We started with a helical minibinder of 65 residues, docked against a bacterial ester cyclase.

The target's sequence was: MSQTIEDNMLRFVSEVINQGNFDVVDEIADPNYVYRSPDEELHGTEALKGFLARYRTAFPDLRMAIDELVVANDTAVIFFTLTGTHEGPLMGIAPTGKEMRAHGVVRSRFEEGRIVEEWEVLDQLAILTQLGVVSLPP

The starting design's sequence was: MRKVEITEENLRILVRIYANYFEANGASDERIERAARSVARAFSGIDAEEAYRLLRRELRRRRRR

Structure prediction before any mutation:
């Protein structure tokens, strides 16, 4: 269980996030998967793929670096750094060519070897402000 | 260069992103107004007054929880 969880999280980061191999989502995640963050809630693997595709369209060189991975029982937690260059549309905004770097944490819970839910914090406002799309209020 | 027209989905996302920021870092009328102006500068289809109202409404909704 723990080795399978760790292997699947490493595979998710490497193949799905960093390489854009979205078919792997269907192998690793439950069909009724739920993603939650302070900003969004997504239901099902197709919604997850759409969300990830938006980020890869905006940042074709998107890369998630694992800063720390913790596995306990049925749960994995990844602390990560996300980077990319704004070279495609984001929210309809033309690419700015600027680089972004954001930190995040995702908690993934497994049932029967598959991810059934995730809770993520990703600083999306930091991303948008680094790109100059919007401003932080002083 | 023409501003991109805001979609309903993107507006919901931006309002939630700013509301989360204000919950963590504190809100004031001035700070909310600046956020609203930033949204209106970035997108067509919304002005600062409407963006401000949406942000205030979302923050009130969260306080009732």
């Amino acid at each position: 269980m723990s080795q399978t969880i760790e292997d699947n999280m490493l595979r998710f980061v490497s193949e799905v996030i960093n390489q854009g191999n979205f078919d792997v989502v269907d192998e690793i995640a439950d069909p009724n998967y739920v993603y939650r963050s302070p900003d969004e809630e997504l239901h099902g693997t197709e919604a997850l793929k759409g969300f990830l595709a938006r980020y890869r369209t905006a940042f074709p060189d998107l890369r998630m670096a694992i800063d720390e991975l913790v596995v306990a029982n049925d749960t994995a937690v990844i602390f990560f750094t996300l980077t990319g260059t704004h070279e495609g549309p984001l929210m309809g905004i033309a690419p700015t060519g600027k680089e972004m770097r954001a930190h995040g944490v995702v908690r993934s819970r497994f049932e029967e070897g598959r991810i059934v839910e995730e809770w993520e914090v990703l600083d999306q406002l930091a991303i948008l402000t680094q790109l100059g799309v919007v401003s932080l209020p002083p | 260069m023409r501003k991109v027209e805001i979609t309903e989905e993107n507006l919901r996302i931006l309002v939630r992103i700013y509301a989360n920021y204000f919950e963590a870092n504190g809100a004031s009328d001035e700070r909310i107004e600046r956020a609203a102006r930033s949204v209106a500068r970035a997108f067509s289809g919304i002005d600062a007054e409407e963006a401000y109202r949406l942000l205030r409404r979302e923050l009130r909704r969260r306080r009732r929880r």

Every structure and binding effect here was computed rather than measured, and any could be mistaken.

The binder's first helix lay across target Pro38, Asp39, Met91, Gln124 and Leu125. Its aromatic residues, together with the second helix, met the target's tail, from Val134 to Pro138. Two binder loop residues, Val4 and Phe43, rested against target Ile93. We compared each mutant with the working design, meaning the best one up to that point.

## Mutant 1: position 34

From what the model said, p.Arg34Tyr likely enhanced binding. In the binder's second helix, arginine had touched only target Pro138, whereas tyrosine lay along Ser135, Leu136, Pro137 and Pro138. A flat ring plausibly suited this proline-rich stretch better than a flexible, charged chain. We carried it forward.

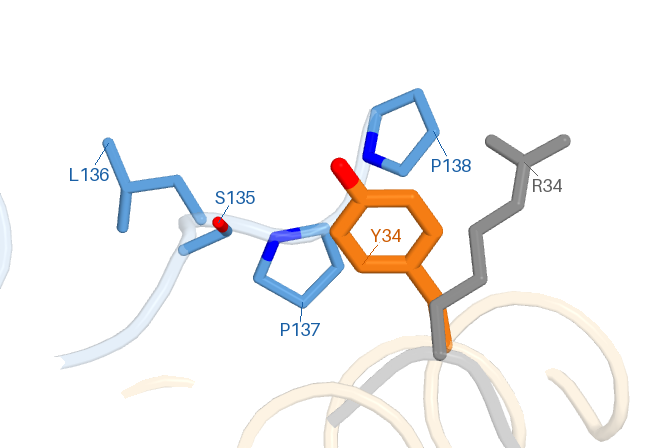
Here is p.Arg34Tyr beside target Ser135 to Pro138, with the old side chain gray, the new one orange and the target's residues blue. Each close-up shows one of several predicted models, with close polar atoms joined by dashes; a bond that most other predictions lack is treated as absent in the text.

## Mutant 2: position 10

The model's output for p.Asn10Glu was severely impaired binding. Asparagine, in the binder's first helix, had leaned on target Met91, and with glutamate the binder could not be placed reliably. The longer side chain may have fitted poorly beside that methionine. We kept asparagine.

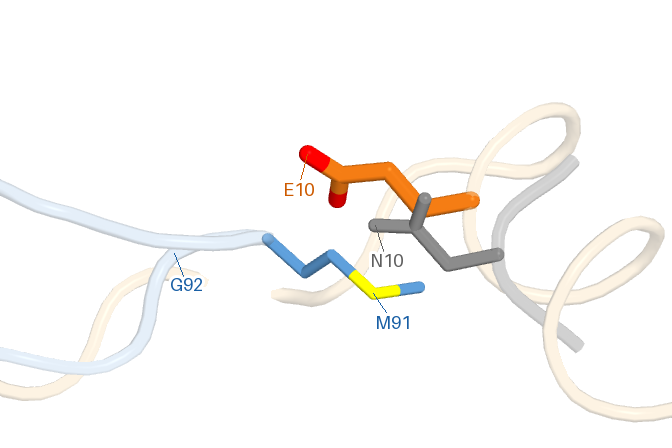
This view shows p.Asn10Glu with target Met91 and Gly92.

## Mutant 3: position 4

What p.Val4Tyr did to predicted binding, relative to the working design, was reduce it sharply. The binder's loop valine had nestled against target Gly92 and Ile93, but the mutant had no dependable docking arrangement. Perhaps there was too little room for an aromatic ring, and the working design stood.

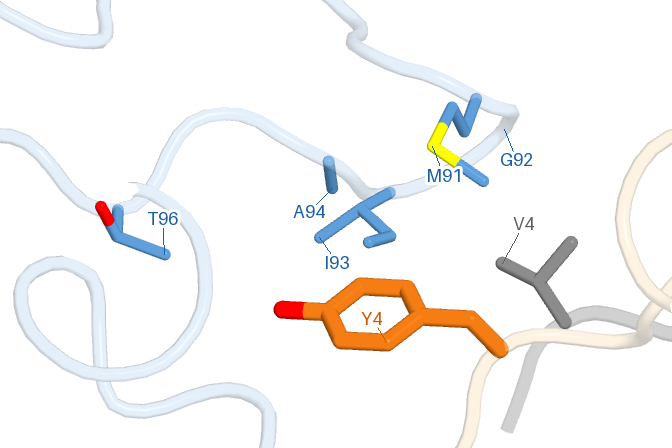
Target Met91 to Ala94 and Thr96 are drawn around p.Val4Tyr.

## Mutant 4: positions 4, 17 and 42

According to the model, p.Val4Gly/p.Ile17Asn/p.Ala42Leu likely diminished binding greatly. Binder Val4 had contacted target Gly92 and Ile93, binder Ile17 had met target Asp39, Gln124 and Leu125, and binder Ala42 had touched target Val133. No trustworthy complex emerged, and we dropped the mutant. Glycine removed a side chain and asparagine made a greasy position polar, so either could have hurt, but neither was tested alone.

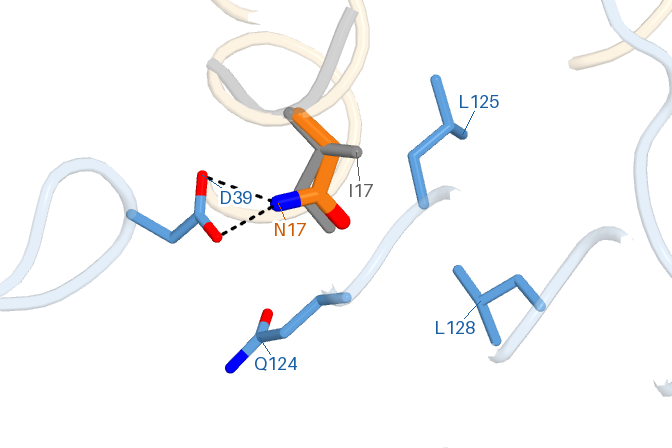
The p.Ile17Asn substitution appears with target Asp39, Gln124, Leu125 and Leu128.

## Mutant 5: positions 20 and 42

For p.Asn20His/p.Ala42Leu, the model returned essentially unaltered binding. Leucine, in the second helix, kept alanine's contact with target Val133 and also reached Ile93. Histidine gave up asparagine's hydrogen bond to target Asp39 and found no lasting partner. Elsewhere, binder Tyr18 lost touch with target Leu125 and Pro137, and binder Ser38 lost its hydrogen bond to the backbone of target Ser135. Gains and losses may have cancelled, and we kept neither substitution.

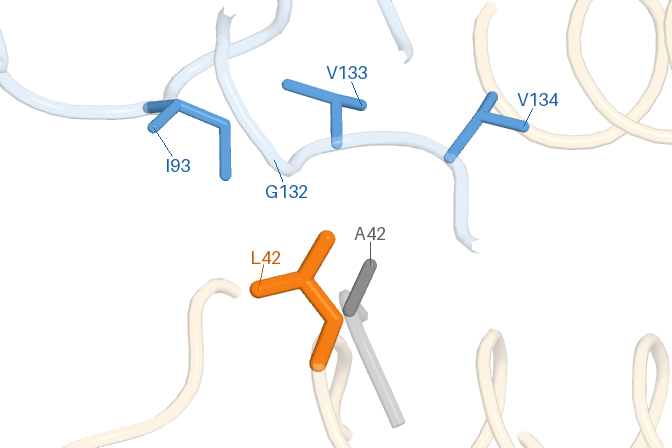
Here p.Ala42Leu is shown with target Ile93 and Gly132 to Val134.

## Mutant 6: position 22

The predicted effect of p.Phe22Leu was to leave binding far weaker than in the working design. The first-helix phenylalanine had rested on target Pro137, and with leucine the binder's placement became uncertain. Aromatic faces stack well on proline rings, so hydrophobicity alone may not have been enough. Phenylalanine stayed.

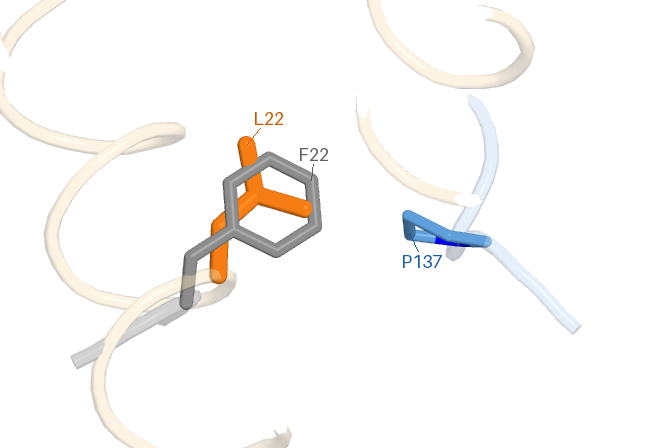
The p.Phe22Leu mutant is laid onto the earlier design's pose beside target Pro137.

## Mutant 7: positions 22 and 43

Going by the model, p.Phe22Tyr/p.Phe43Trp likely weakened binding a great deal. Binder Phe22 had met target Pro137, and binder Phe43 had met target Ile93 and Val133. Both positions remained aromatic, yet no convincing bound structure resulted. The added hydroxyl or the larger ring might have been responsible, and this mutant could not separate them. We set it aside.

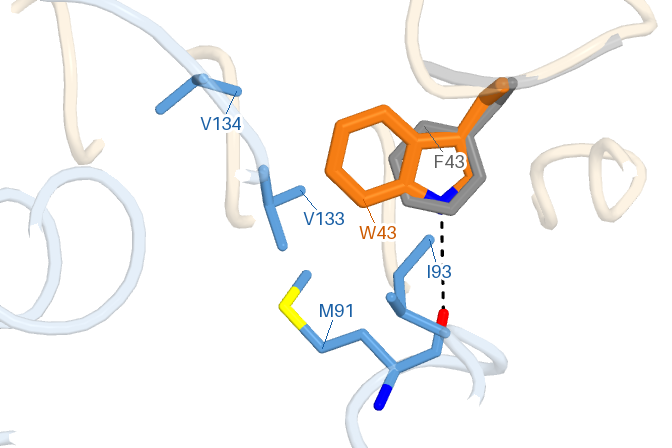
This close-up shows p.Phe43Trp with target Met91, Ile93, Val133 and Val134.

## Mutant 8: positions 10, 31 and 42

The computed result for p.Asn10Asp/p.Arg31Asp/p.Ala42Trp was heavily impaired binding. Binder Arg31 had lain against target Pro137 and hydrogen-bonded to the backbone of Pro138, while binder Asn10 and Ala42 had touched target Met91 and Val133, respectively. The mutant's docking was too uncertain to read. Losing arginine's reach or crowding alanine's site with tryptophan were both plausible causes. Nothing was carried forward.

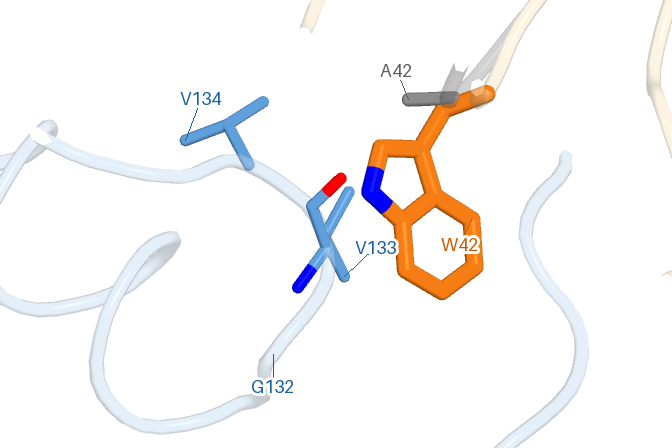
Target Gly132, Val133 and Val134 accompany p.Ala42Trp.

## Mutant 9: positions 4, 13 and 57

What p.Val4Pro/p.Ile13Leu/p.Arg57Glu did to modelled binding was improve it. Proline preserved valine's contacts with target Gly92 and Ile93. Leucine, in the first helix, kept isoleucine's contact with target Met91 and added Asp39 and Glu40. Position 57, in the binder's third helix, had no persistent contact before or after.

Binder Asn20 also gained a hydrogen bond to the backbone of target Pro38, and binder Phe43 reached target Met91. A stiffer loop or leucine's broader contact could have helped, though the credit belonged to the set. This became the working design.

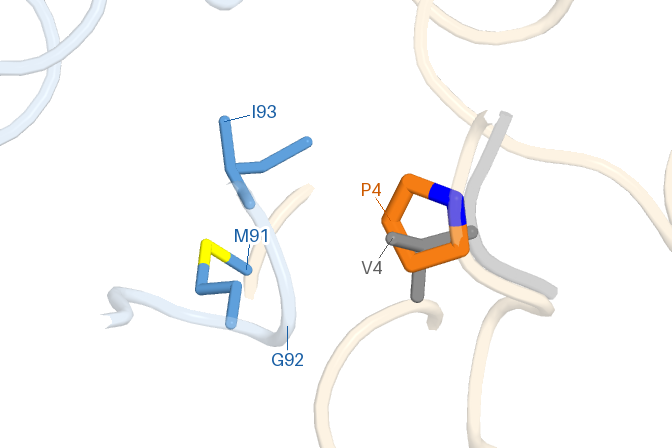
Here p.Val4Pro sits beside target Met91, Gly92 and Ile93.

## Mutant 10: positions 10, 38 and 43

The model suggested that p.Asn10His/p.Ser38Asn/p.Phe43Ser likely cut binding drastically. Binder Asn10 had touched target Met91, binder Ser38 had hydrogen-bonded to the backbone of target Ser135, and binder Phe43 had covered target Met91, Ile93 and Val133. The mutant lacked a credible placement. Serine probably could not cover that hydrophobic patch, although the other substitutions may also have mattered. We retained none of them.

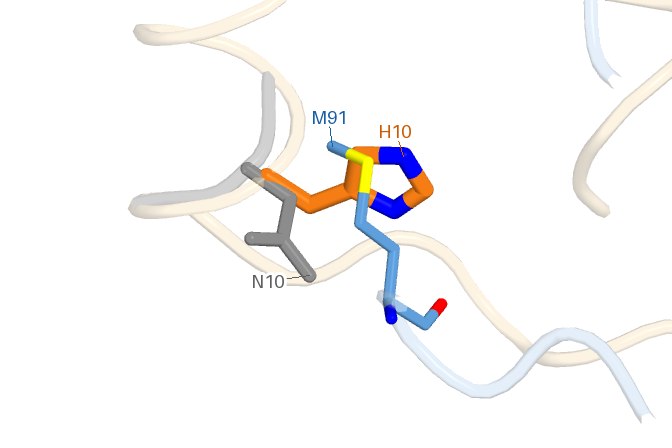
The p.Asn10His substitution is overlaid on the earlier design's pose, next to target Met91.

## Mutant 11: position 32

Model output for p.Ile32Val was practically unchanged binding. Neither side chain at this second-helix position engaged the target consistently, which probably explained why trimming one carbon mattered so little. We stayed with isoleucine.

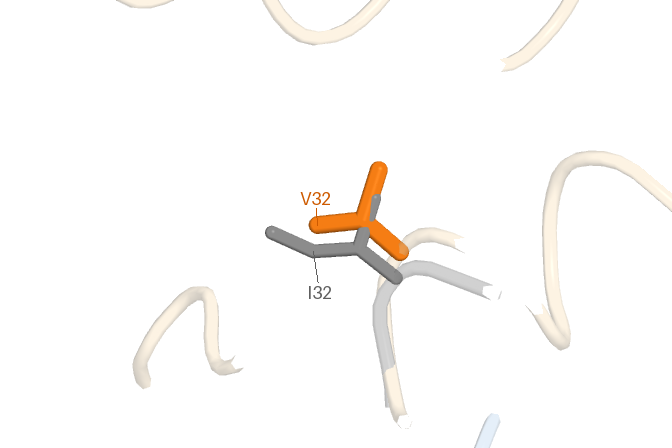
This is p.Ile32Val, with no target residue near enough to draw.

## Mutant 12: position 10

Relative to the working design, p.Asn10Met lowered predicted binding steeply. Asparagine had contacted target Met91, and another methionine might have seemed a natural partner, but the model could not settle on a complex. As with glutamate, length may have been the difficulty. The working design was unchanged.

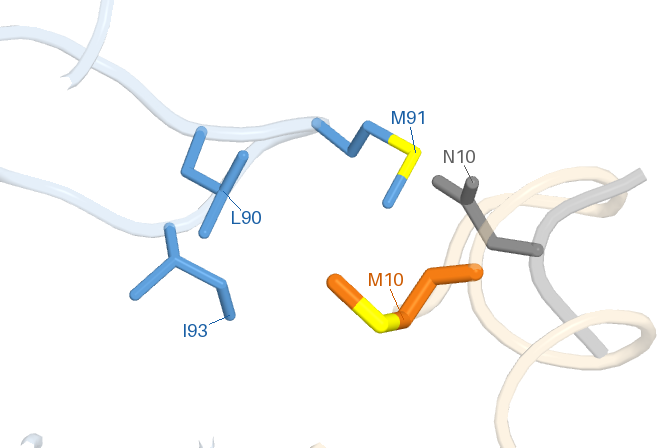
Target Leu90, Met91 and Ile93 are shown with p.Asn10Met.

## Mutant 13: positions 10 and 43

From the model's account, p.Asn10Asp/p.Phe43Trp likely strengthened binding. Aspartate, close to asparagine in size, maintained the contact with target Met91. Tryptophan kept phenylalanine's contacts with target Met91, Ile93 and Val133, added Val134, and hydrogen-bonded to the Met91 backbone. Its ring NH offered a donor that phenylalanine lacked. Binder Ala42 also regained contact with target Val133.

Each substitution had already appeared in a mutant that fared badly, so their companions or the earlier background may have caused those losses. We carried both forward.

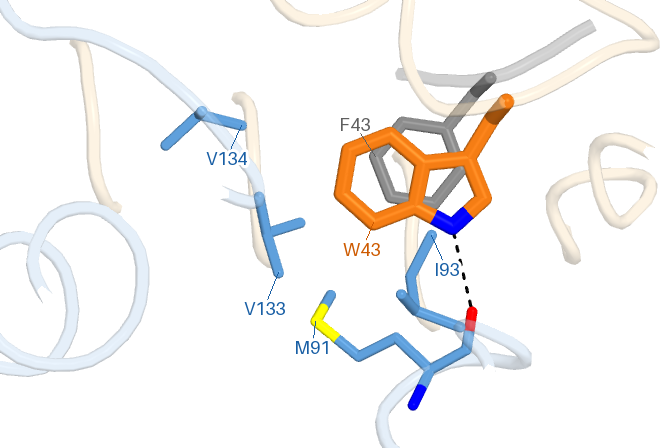
Here p.Phe43Trp is drawn among target Met91, Ile93, Val133 and Val134.

## Mutant 14: positions 31 and 34

The prediction for p.Arg31Phe/p.Tyr34His was greatly impaired binding. Phenylalanine still touched target Pro137 but lost arginine's hydrogen bond to the Pro138 backbone. Histidine hydrogen-bonded to target Ser135 and stayed against Leu136 and Pro137, while giving up tyrosine's contact with Pro138. Binder Tyr21 also slipped off target Pro137. Releasing the target's last residue may have been costly, and we discarded the pair.

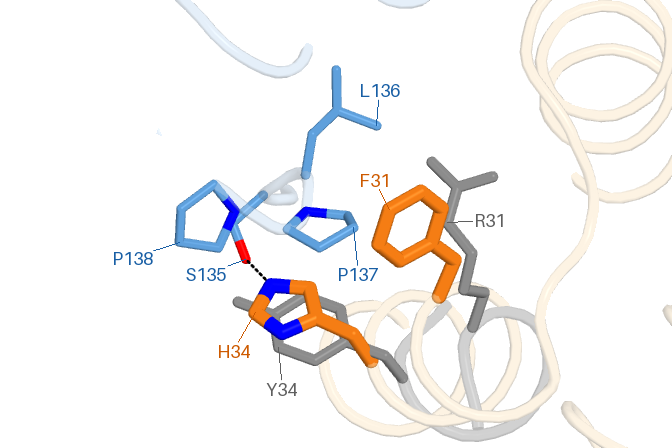
Both p.Arg31Phe and p.Tyr34His appear alongside target Ser135 to Pro138.

## Mutant 15: positions 4, 16 and 34

What p.Pro4Val/p.Arg16Lys/p.Tyr34Trp did to computed binding was reduce it severely. Valine retained proline's contact with target Gly92 but not Ile93. Lysine, in the first helix, stayed against target Asp39 without arginine's hydrogen bond to its backbone. Tryptophan, like tyrosine, touched target Ser135, Pro137 and Pro138, but traded packing against Leu136 for a backbone hydrogen bond. These modest losses may have added up, though they did not clearly explain so large a drop. We kept the working design.

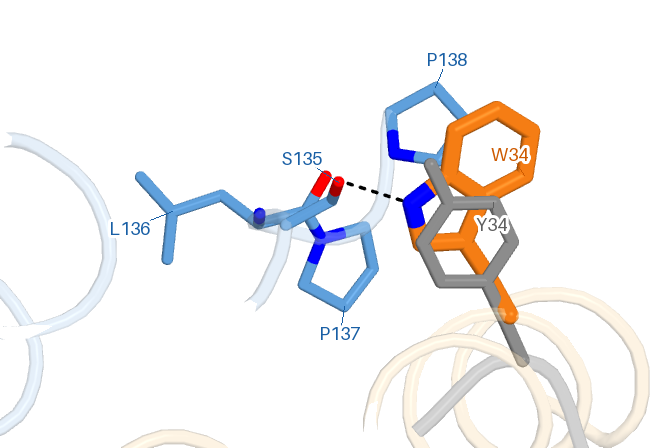
This view places p.Tyr34Trp with target Ser135 to Pro138.

## Mutant 16: positions 17 and 34

By the model's reckoning, p.Ile17Leu/p.Tyr34Ile likely enhanced binding. Leucine met the same target residues as before, Asp39, Gln124 and Leu125. Binder Ile34 held target Pro137 and Pro138 but relinquished Ser135 and Leu136. Binder Tyr21 exchanged packing against target Pro137 for a hydrogen bond to its backbone, and binder Ala42 lost target Val133. The contacts did not readily explain the gain, although a better fit of shapes was possible. We kept both substitutions.

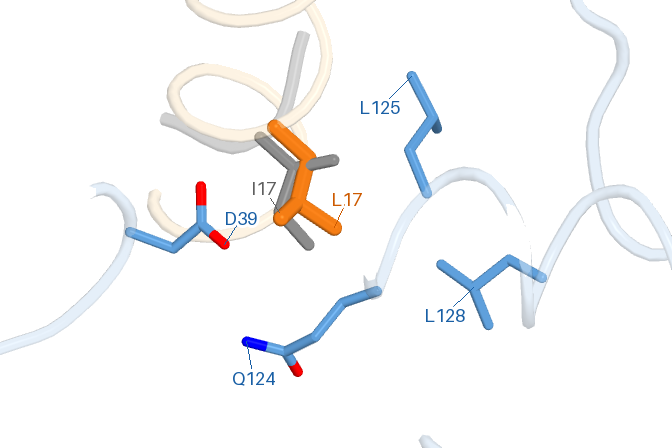
Here p.Ile17Leu is shown with target Asp39, Gln124, Leu125 and Leu128.

## What the predictions favored

That mutant was the best design overall, with a confidently modelled interface and far better predicted binding than the start. It carried p.Val4Pro/p.Asn10Asp/p.Ile13Leu/p.Ile17Leu/p.Arg34Ile/p.Phe43Trp/p.Arg57Glu.

Its sequence was: MRKPEITEEDLRLLVRLYANYFEANGASDERIEIAARSVARAWSGIDAEEAYRLLREELRRRRRR

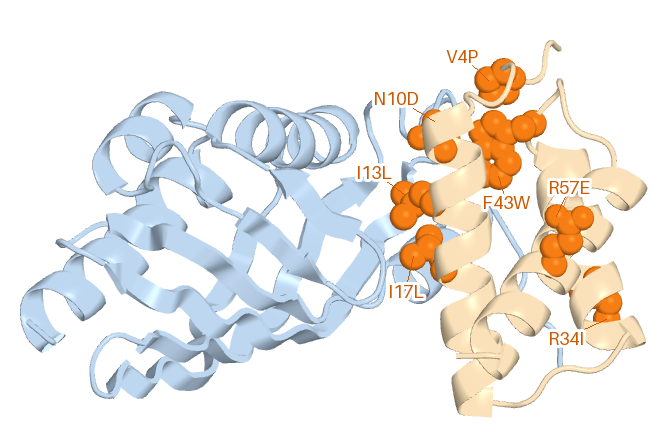
The whole final complex shows the target in pale blue and the binder in pale orange, with side chains changed from the start as orange spheres.

So what did this target want? Around its loop from Met91 to Ile93, the predictions favored hydrophobic cover from the binder: a compact proline at 4, leucine at 14, and a large aromatic at 43, where tryptophan also hydrogen-bonded to the target's backbone. Binder position 10 did best with a short polar side chain, asparagine or aspartate.

Around target Pro38 to Glu40, Gln124 and Leu125, the favored binder offered leucines at 13 and 17, with hydrogen bonds from Arg16 and Asn20. Along the target's tail, it used the rings of its Tyr18, Tyr21 and Phe22, while its Arg31 and Ser38 hydrogen-bonded to the target's backbone. Binder position 34 favored an uncharged side chain against the terminal prolines, either tyrosine or, together with Leu17, isoleucine.

Taken singly, the binder changes to avoid were tyrosine at 4, the longer glutamate or methionine at 10, and leucine at 22. The predictions also discouraged small polar residues at 17 or 43 and replacing the arginines at 16 or 31, but those lessons, like most of the gains, came from combined substitutions and remained less certain.